# Review of an antibody Fv designed against protein translation factor SUI1 homolog

A glutamine on a strand of the target, protein translation factor SUI1 homolog, marked the place where the third CDR loops of both antibody chains met. Around it lay a glycine-rich stretch, a lysine-bearing loop and a helix with further lysines.

Target sequence: MDLQDQLKNLFPDHEPETPEPTAAEKSDIWLQDDPIICKYEKRKGKPITILEGYNGAESDFKKLAKELKTKLSVGGSFKNGQIIIQGDYRDRIMTLLKEKGFSVKRVGG

Starting Fv: VH: EVQLVESGGGLIQPGGSLRLSCAASGFDIDDYDMSWVRQAPGKGLEWVSVIDTLGDTRYADSVKGRFTISRDNSKNTLYLQMSSLRAEDTAVYYCARSDFQDLEYWGQGTMVTVSS VL: DIQMTQSPFTLSASVGDRVTITCRASQSIMGALNWYQQKPGKAPKLLIYAATNLQSGVPSRFSGSESGTDFTLTISSLQPEDFATYYCQQALQMHTTFGQGTKVEIK

Backbone model:
């Protein structure tokens, strides 16, 4: 049962407008209720910031990785559902994510 | 065994174009950041460009707008397309596999000479 | 851009000497400092990453240290094969930068 069938059941006197495909919707990243986890690690003696726990589209989380790398001018990668940012940037990254409307949770030292 | 082999260098006139290639073996080129670094004769190292595992590219200000880094996964090859070449672009060009900016593996370089 | 200033430009030493090369970053790089060795006619070789960590296969006579934005490379007992030029590199930003180099000449 799709959404159109449900809408018809609720509003029987209305007909859906046929022609607007859900076209050209410019996606912003989906804002989940659960927090994005922001953690710190040292790998090969280097501080890194790791973001994980995004349950929306992987392509959207990769776009976020690219945005963060651009804003911070640092190296980064995406592996196993995690954004990896070179440096200890937890405070700045959490601020940027909260400005976008995400809940965030800080983990580690 | 990780190996990087550059090719495509040579003598070119100012304003010309040249494409450098870096053939990689022992790893998949998509899995690592890949960089170009150059060294003018008798001079130090100068970073030129990087392409990261997300496909993002960055360039030194001295080459921005004239050079394009790319890779072809089917050939496991990194490229540097150079255009509007100048005498100051004369250098040995190295490709390197990097862990972020840690340049762990280097090719032996290819010489580009820009001269009238 | 982060400027990396190396000194000295040239250094002459005898086999067995302790050699120290310094590098200063123009701003904090969070310890992301690498050292490279380059011998004539060869590609550079990574010696030290993250200021103090030896790359695999590098002899233990090489060591690195950091204090704030000041970094050192030390060769505890110079060997004939250590004749080379040494470069530091800030490896924090994607626009990575190198120092000018230090040529170590064996006397």
């Amino acid at each position: 049962m799709d959404l159109q069938d449900q809408l018809k059941n609720l509003f029987p006197d209305h007909e859906p407008e046929t022609p607007e495909p859900t076209a050209a919707e410019k996606s912003d990243i989906w804002l989940q209720d659960d927090p994005i986890i922001c953690k710190y690690e040292k790998r090969k003696g280097k501080p890194i910031t790791i973001l994980e726990g995004y349950n929306g589209a992987e392509s959207d989380f990769k776009k976020l990785a690219k945005e963060l790398k651009t804003k911070l001018s640092v190296g980064g990668s995406f592996k196993n559902g995690q954004i990896i940012i070179q440096g200890d940037y937890r405070d700045r990254i959490m601020t940027l994510l909260k400005e976008k409307g995400f809940s965030v949770k800080r983990v580690g030292g | 065994e990780v190996q990087l082999v550059e090719s495509g260098g040579g003598l070119i006139q100012p304003g010309g174009s040249l494409r450098l290639s870096c053939a990689a073996s022992g790893f998949d080129i998509d899995d690592y950041d890949m960089s170009w670094v150059r060294q003018a004769p008798g001079k130090g190292l100068e970073w030129v460009s990087v392409i990261d595992t997300l496909g993002d590219t960055r360039y030194a200000d001295s080459v921005k707008g004239r050079f394009t880094i790319s890779r072809d996964n089917s050939k496991n090859t990194l490229y540097l397309q150079m255009s509007s070449l100048r005498a100051e672009d004369t250098a040995v060009y190295y490709c390197a596999r990097s862990d972020f900016q840690d340049l762990e593996y280097w090719g032996q370089g290819t010489m580009v000479t820009v001269s009238s | 851009d982060i400027q990396m200033t190396q000194s000295p430009f040239t250094l002459s030493a005898s086999v067995g000497d302790r050699v120290t090369i310094t590098c200063r970053a123009s701003q904090s790089i969070m310890g992301a400092l690498n050292w490279y060795q380059q011998k004539p006619g060869k590609a550079p070789k990574l010696l030290i990453y993250a200021a103090t960590n030896l790359q695999s296969g590098v002899p233990s006579r090489f060591s690195g240290s950091e204090s704030g934005t000041d970094f050192t490379l030390t060769i505890s007992s110079l060997q004939p094969e250590d004749f080379a030029t040494y470069y530091c590199q800030q490896a924090l930003q994607m626009h990575t930068t190198f120092g000018q180099g230090t040529k170590v000449e064996i006397k």

The structures and binding effects described here, however plausible, were computed and never measured. Binder residues are marked VH or VL and numbered sequentially along each chain; unmarked residues belong to the target. Each step was made on the parent sequence, meaning the best design up to that point.

1. The mutant with leucine in place of VH Phe100 and serine in place of VL Leu92 looked like a setback in predicted binding. VH Phe100 had rested on Gly75, Gly76 and Gln86, whereas leucine kept only Gly76 and added a backbone hydrogen bond to Lys46. The serine merely grazed Val74 and Gln86, where VL Leu92 had packed. Thinner packing was a likely cause, though neither mutation could be blamed alone.

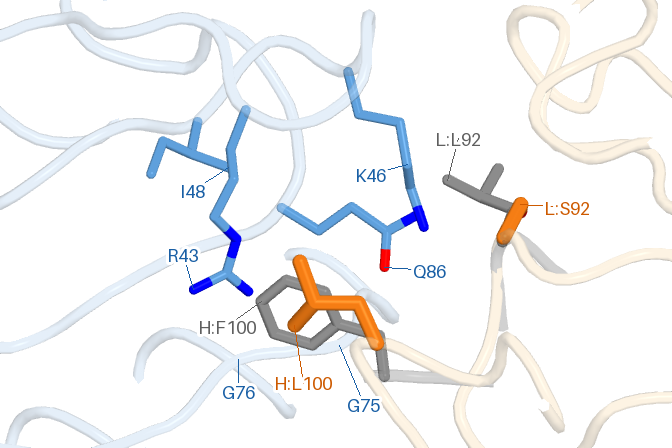
Leucine in place of VH Phe100 and serine in place of VL Leu92 near Gly75, Gly76 and Gln86, with the old binder laid onto the new pose, old side chains in gray, new ones in orange and target residues in blue. Throughout, dashed lines are the polar contacts of just the one model drawn; the discussion ignores those that don't recur across predictions.

2. Relative to the parent sequence, lysine in place of VH Leu54 made the predicted interaction far weaker. This CDR-H2 leucine had lain against Lys66 and hydrogen-bonded to it through the backbone, but the mutant could not be placed reliably. Repulsion from Lys62, Lys66 and Lys69 on the helix was a plausible reason.

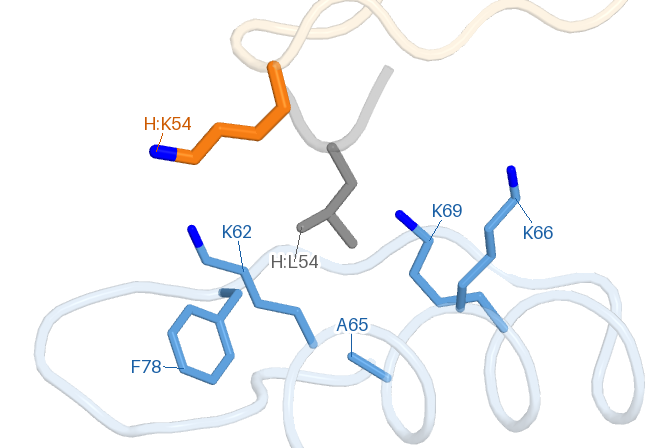
Lysine in place of VH Leu54, with Lys62, Lys66 and Lys69.

3. With arginine in place of VH Asp56, modelled engagement of the target waned sharply. The aspartate had sat against Lys66, and no trustworthy binding arrangement emerged for the variant. Reversing a charge beside the lysine-rich helix probably turned attraction into repulsion.

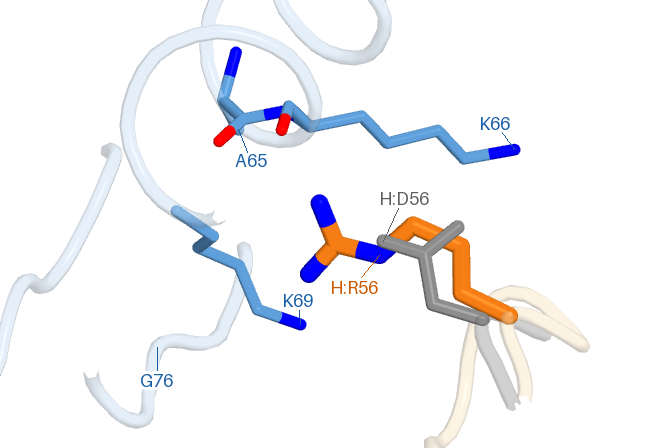
Arginine in place of VH Asp56, laid onto the earlier design's pose, with Lys66 and Lys69.

4. The mutant with phenylalanine in place of VH Leu54 honestly looked like a wash in the predictions. The ring spread beyond Lys66 to Lys62, Ala65, Lys69, Ser77 and Phe78. However, the backbone hydrogen bond to Lys66 disappeared, as did the bond from VH Arg58 to Thr70, perhaps cancelling the wider packing.

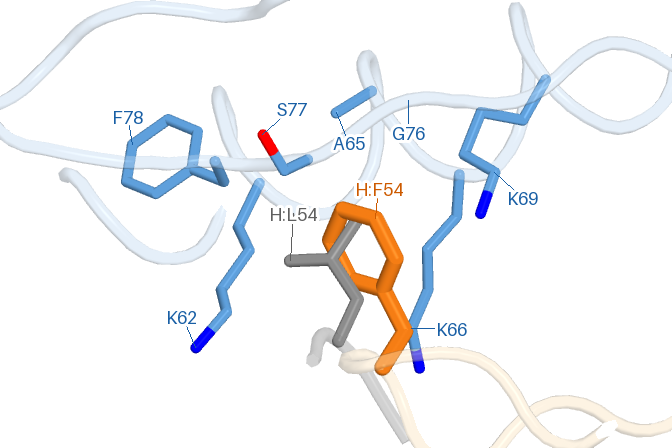
Phenylalanine in place of VH Leu54, with Lys62, Lys66, Lys69, Ser77 and Phe78.

5. Compared with the parent sequence, tyrosine in place of VH Asp102 made the computed interaction neither stronger nor weaker. The CDR-H3 salt bridge to Lys46 gave way to packing against that lysine. VH Asp99 moved its own salt bridge from Lys44 to Lys46, which may have compensated, although hydrogen bonds to Thr70 and Gln86 were lost.

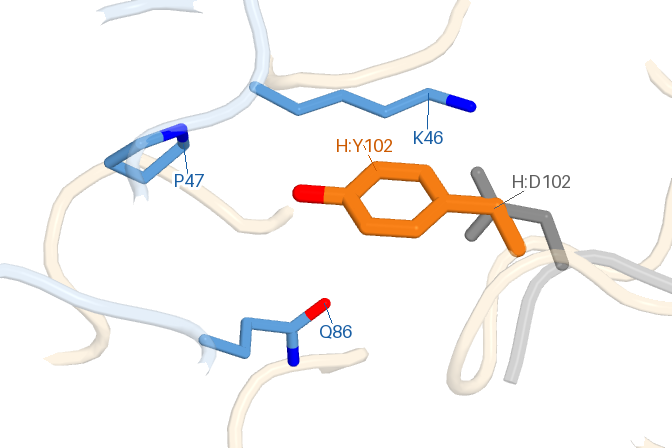
Tyrosine in place of VH Asp102, with Lys46, Pro47 and Gln86.

6. Predicted engagement by the variant with valine in place of VH Asp102 fell steeply. Where aspartate had paired with Lys46, valine yielded no dependable model of the complex. Since tyrosine had been tolerated, lost charge alone could not explain this. A short, branched side chain may have supplied neither the salt bridge nor a ring's broad contact.

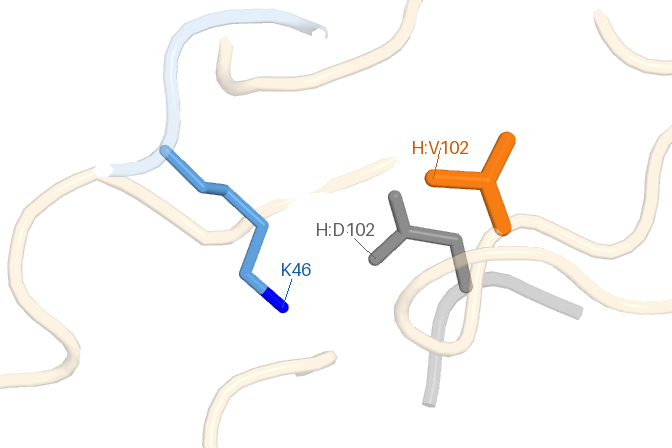
Valine in place of VH Asp102, with Lys46.

7. Alanine in place of VH Leu54 looked like an even trade in predicted binding. The alanine had no lasting contact with the target, while VH Asp56 gained a salt bridge to Lys66, the leucine's former partner. The leucine side chain therefore seemed dispensable.

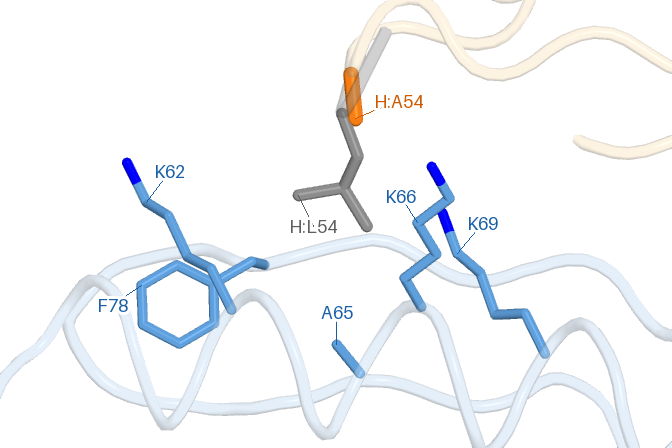
Alanine in place of VH Leu54, with Lys62, Ala65, Lys66 and Lys69.

8. Against the parent sequence, tyrosine in place of VL Leu92 weakened the modelled interaction. Leucine had fitted against Val74 and Gln86, but the ring only skimmed them. VL Met30 also lost Gly87 and Tyr89, and VH Arg58 lost its bond to Thr70. This CDR-L3 position apparently suited leucine's shape better than a larger aromatic.

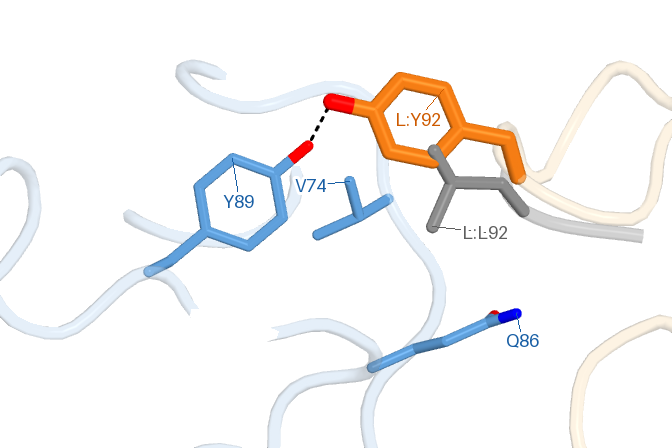
Tyrosine in place of VL Leu92, with Val74, Gln86 and Tyr89.

9. With arginine in place of VH Leu54, computed engagement dropped heavily. No credible docked structure emerged to compare with leucine's contact at Lys66. Both basic residues had now fared badly where phenylalanine and alanine were tolerated, which pointed to charge more than size.

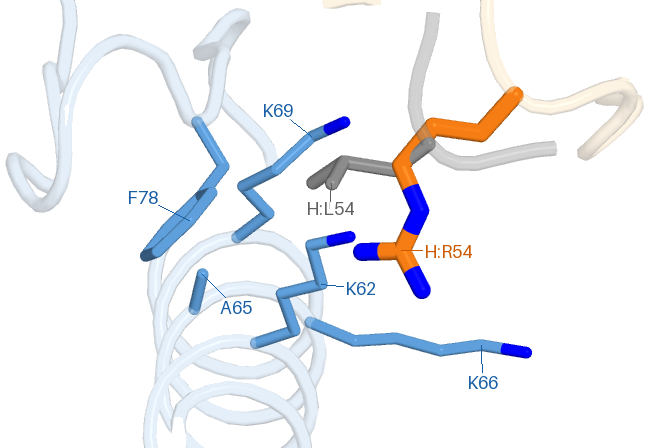
Arginine in place of VH Leu54, with Lys62, Lys66 and Lys69.

10. The mutant with proline in place of VL Leu92 looked, frankly, like a long stride backward in predicted binding. Packing on Val74 and Gln86 was replaced by a main-chain hydrogen bond with Gly75, and the Fv shifted on the target, losing hydrogen bonds to Thr70 and Gln86. Proline's constrained backbone may have reshaped the loop.

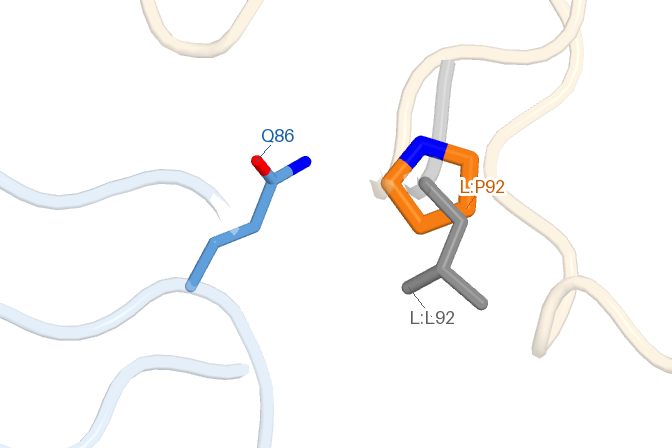
Proline in place of VL Leu92 near Gln86, with the old binder laid onto the new pose.

11. Relative to the parent sequence, still the starting Fv, serine in place of VL Ala91 made the predicted interaction stronger. Both residues formed the same backbone hydrogen bond to Gln86, so the local contacts did not explain the gain. The additions came on the other chain, where VH Leu54 reached Lys69 and VH Phe100 reached Ser77. The serine was carried forward.

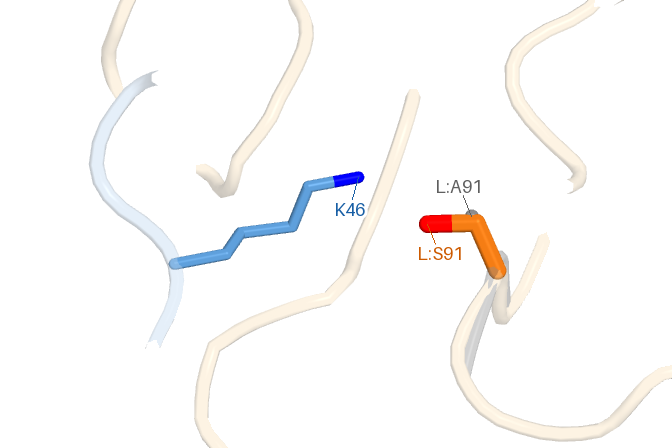
Serine in place of VL Ala91, with Lys46.

12. With glutamate in place of VH Asp52 and tryptophan in place of VL Met94, modelled engagement persisted about unchanged. Glutamate preserved the salt bridge to Lys69. Tryptophan preserved the main-chain hydrogen bond with Ser73 and the contact with Val74, while trading packing on Gly75 for Ser73. Retaining those interactions probably explained the tolerance, and neither mutation was kept.

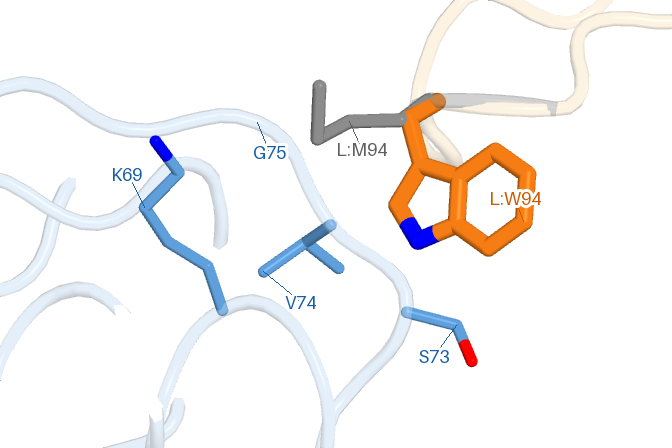
Tryptophan in place of VL Met94, with Ser73, Val74 and Gly75.

13. Proline in place of VL Met94 looked like a loss for predicted binding. Contact with Val74 survived, but the packing on Gly75 and the main-chain hydrogen bond with Ser73 did not. Proline has no amide hydrogen to donate, which could explain why it lost a bond that methionine and tryptophan both made.

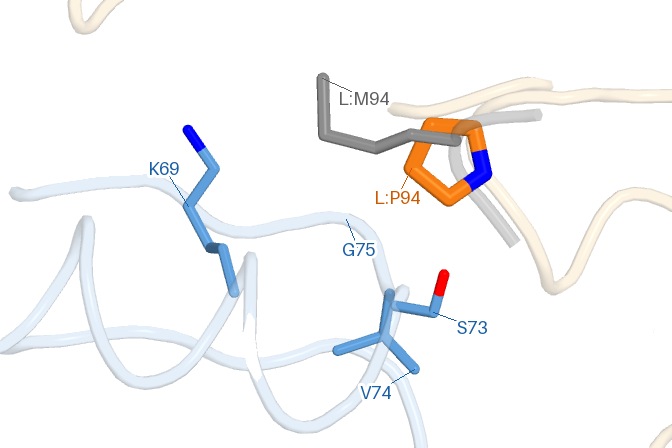
Proline in place of VL Met94, with Ser73, Val74 and Gly75.

14. Compared with the parent sequence, tyrosine in place of VL Ala32 strengthened the computed interaction. The CDR-L1 alanine had hardly reached Lys46. Tyrosine lay against Lys46, Pro47, Gln86 and Gly87 and hydrogen-bonded to the backbones of Pro47 and Gly87. Filling this space with a polar-tipped ring apparently outweighed the loss of the bond from VL Ser91 to Gln86. The tyrosine joined the parent sequence.

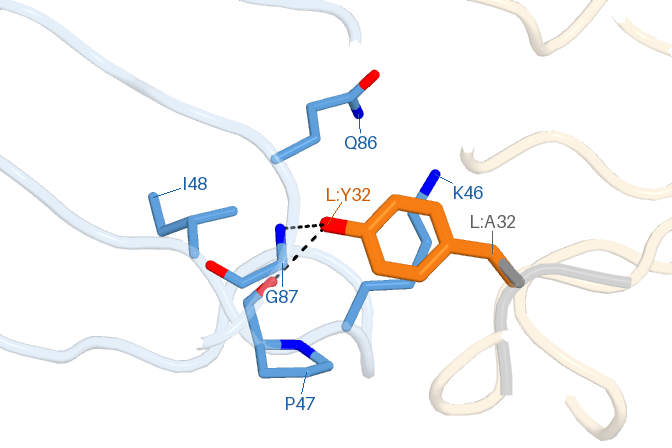
Tyrosine in place of VL Ala32, with Lys46, Pro47, Gln86 and Gly87.

15. Predicted engagement by the variant with tryptophan in place of VL Ala50 waned. The CDR-L2 alanine had nestled against Gly45 and Lys46, whereas tryptophan leaned on Lys44 and Lys46. New polar contacts formed, including a salt bridge from VL Glu66 to Lys46, but those from VH Asp99 to Lys44 and VH Asp56 to Lys69 broke. The bulky ring may have disturbed the wider fit.

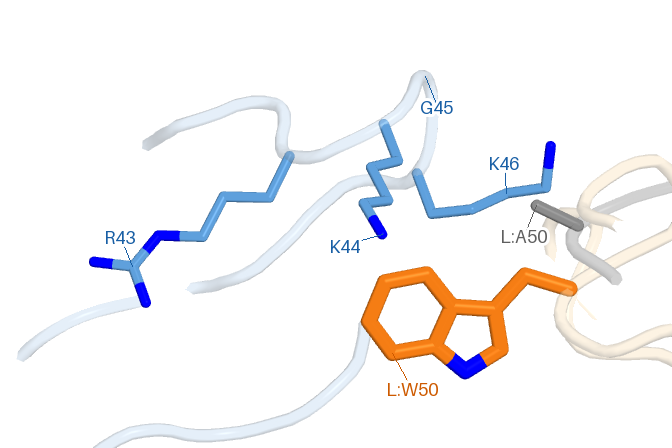
Tryptophan in place of VL Ala50, with Lys44, Gly45 and Lys46.

16. Aspartate in place of VL Asn53 honestly looked like a draw in the predictions. Old and new side chains alike only brushed Lys44 and Gly45, so the added charge was probably too peripheral to matter. New contacts from VH Asp99 and VH Phe100 to Arg43 brought no evident benefit.

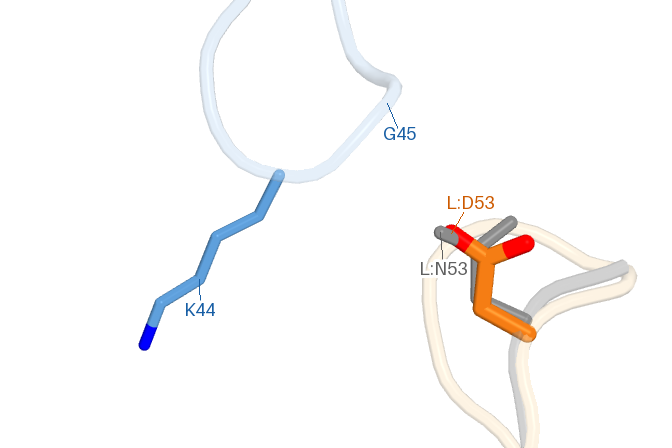
Aspartate in place of VL Asn53, with Lys44 and Gly45.

17. Relative to the parent sequence, leucine in place of VH Phe100 together with proline in place of VL Met94 made the modelled interaction far weaker. Leucine held on to Gln86 but gave up the ring's coverage of Gly75, Gly76 and Ser77, and proline again lacked the bond with Ser73. The drop exceeded that for proline alone, suggesting a role for the ring, although the parent sequence had changed in between.

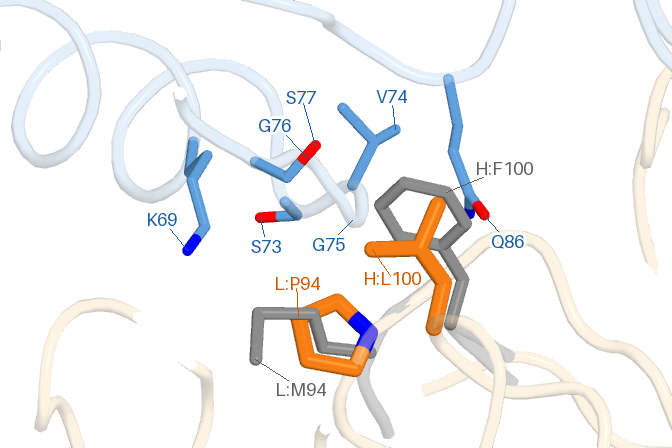
Leucine in place of VH Phe100 and proline in place of VL Met94, with Ser73, Gly75, Gly76, Ser77 and Gln86.

18. With aspartate in place of VH Leu54 and tryptophan in place of VH Arg58, predicted engagement intensified. Leucine had touched Lys66 and Ser77. Aspartate formed a salt bridge with Lys69, a backbone hydrogen bond to Lys62 and a hydrogen bond to the backbone of Phe78, while staying against Ser77. Tryptophan exchanged arginine's hydrogen bond to Thr70 for packing on Lys69 and Thr70. Both mutations made CDR-H2 more negative beside a basic helix, a plausible benefit, but their contributions were not separated. Both were kept.

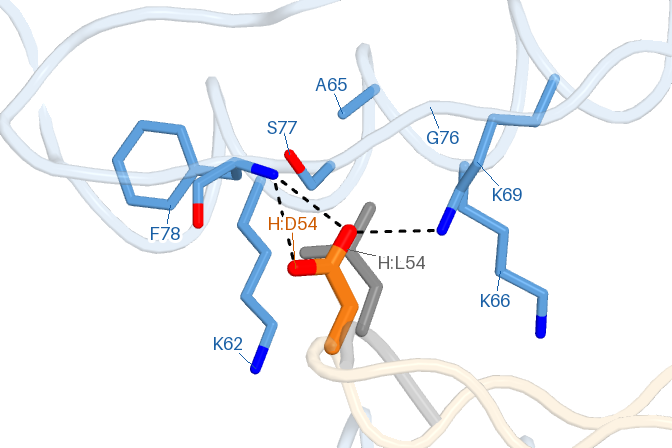
Aspartate in place of VH Leu54, with Lys62, Lys69, Ser77 and Phe78.

The best design overall combined VL Ser91, VL Tyr32, VH Asp54 and VH Trp58. It was predicted to bind far better than the starting Fv, and its interface was modelled with confidence.

Final Fv: VH: EVQLVESGGGLIQPGGSLRLSCAASGFDIDDYDMSWVRQAPGKGLEWVSVIDTDGDTWYADSVKGRFTISRDNSKNTLYLQMSSLRAEDTAVYYCARSDFQDLEYWGQGTMVTVSS VL: DIQMTQSPFTLSASVGDRVTITCRASQSIMGYLNWYQQKPGKAPKLLIYAATNLQSGVPSRFSGSESGTDFTLTISSLQPEDFATYYCQQSLQMHTTFGQGTKVEIK

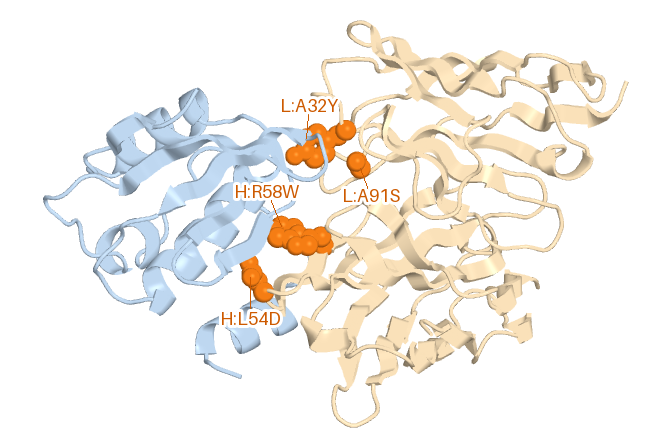
The whole final complex, with the target in pale blue, the binder in pale orange and side chains that differ from the start as orange spheres.

The predictions favored acidic side chains facing the target's lysines. VH Asp52, VH Asp54 and VH Asp56 converged on Lys69, with VH Trp58 packed alongside. VH Asp99 and VH Glu104 paired with Lys44, and VH Asp102 paired with Lys46, where tyrosine also served. Between these charged patches, the models favored close cover of the target's backbone: tyrosine at VL 32 against Pro47 and Gly87, leucine at VL 92 on Val74, a residue at VL 94 able to bond with the Ser73 main chain, and probably phenylalanine at VH 100 over Gly75 and Gly76. Serine was preferred to alanine at VL 91, for unclear reasons.

The predictions argued against positive charge at VH 54 or VH 56, valine at VH 102, proline at VL 92 or VL 94, and large rings at VL 50 or VL 92.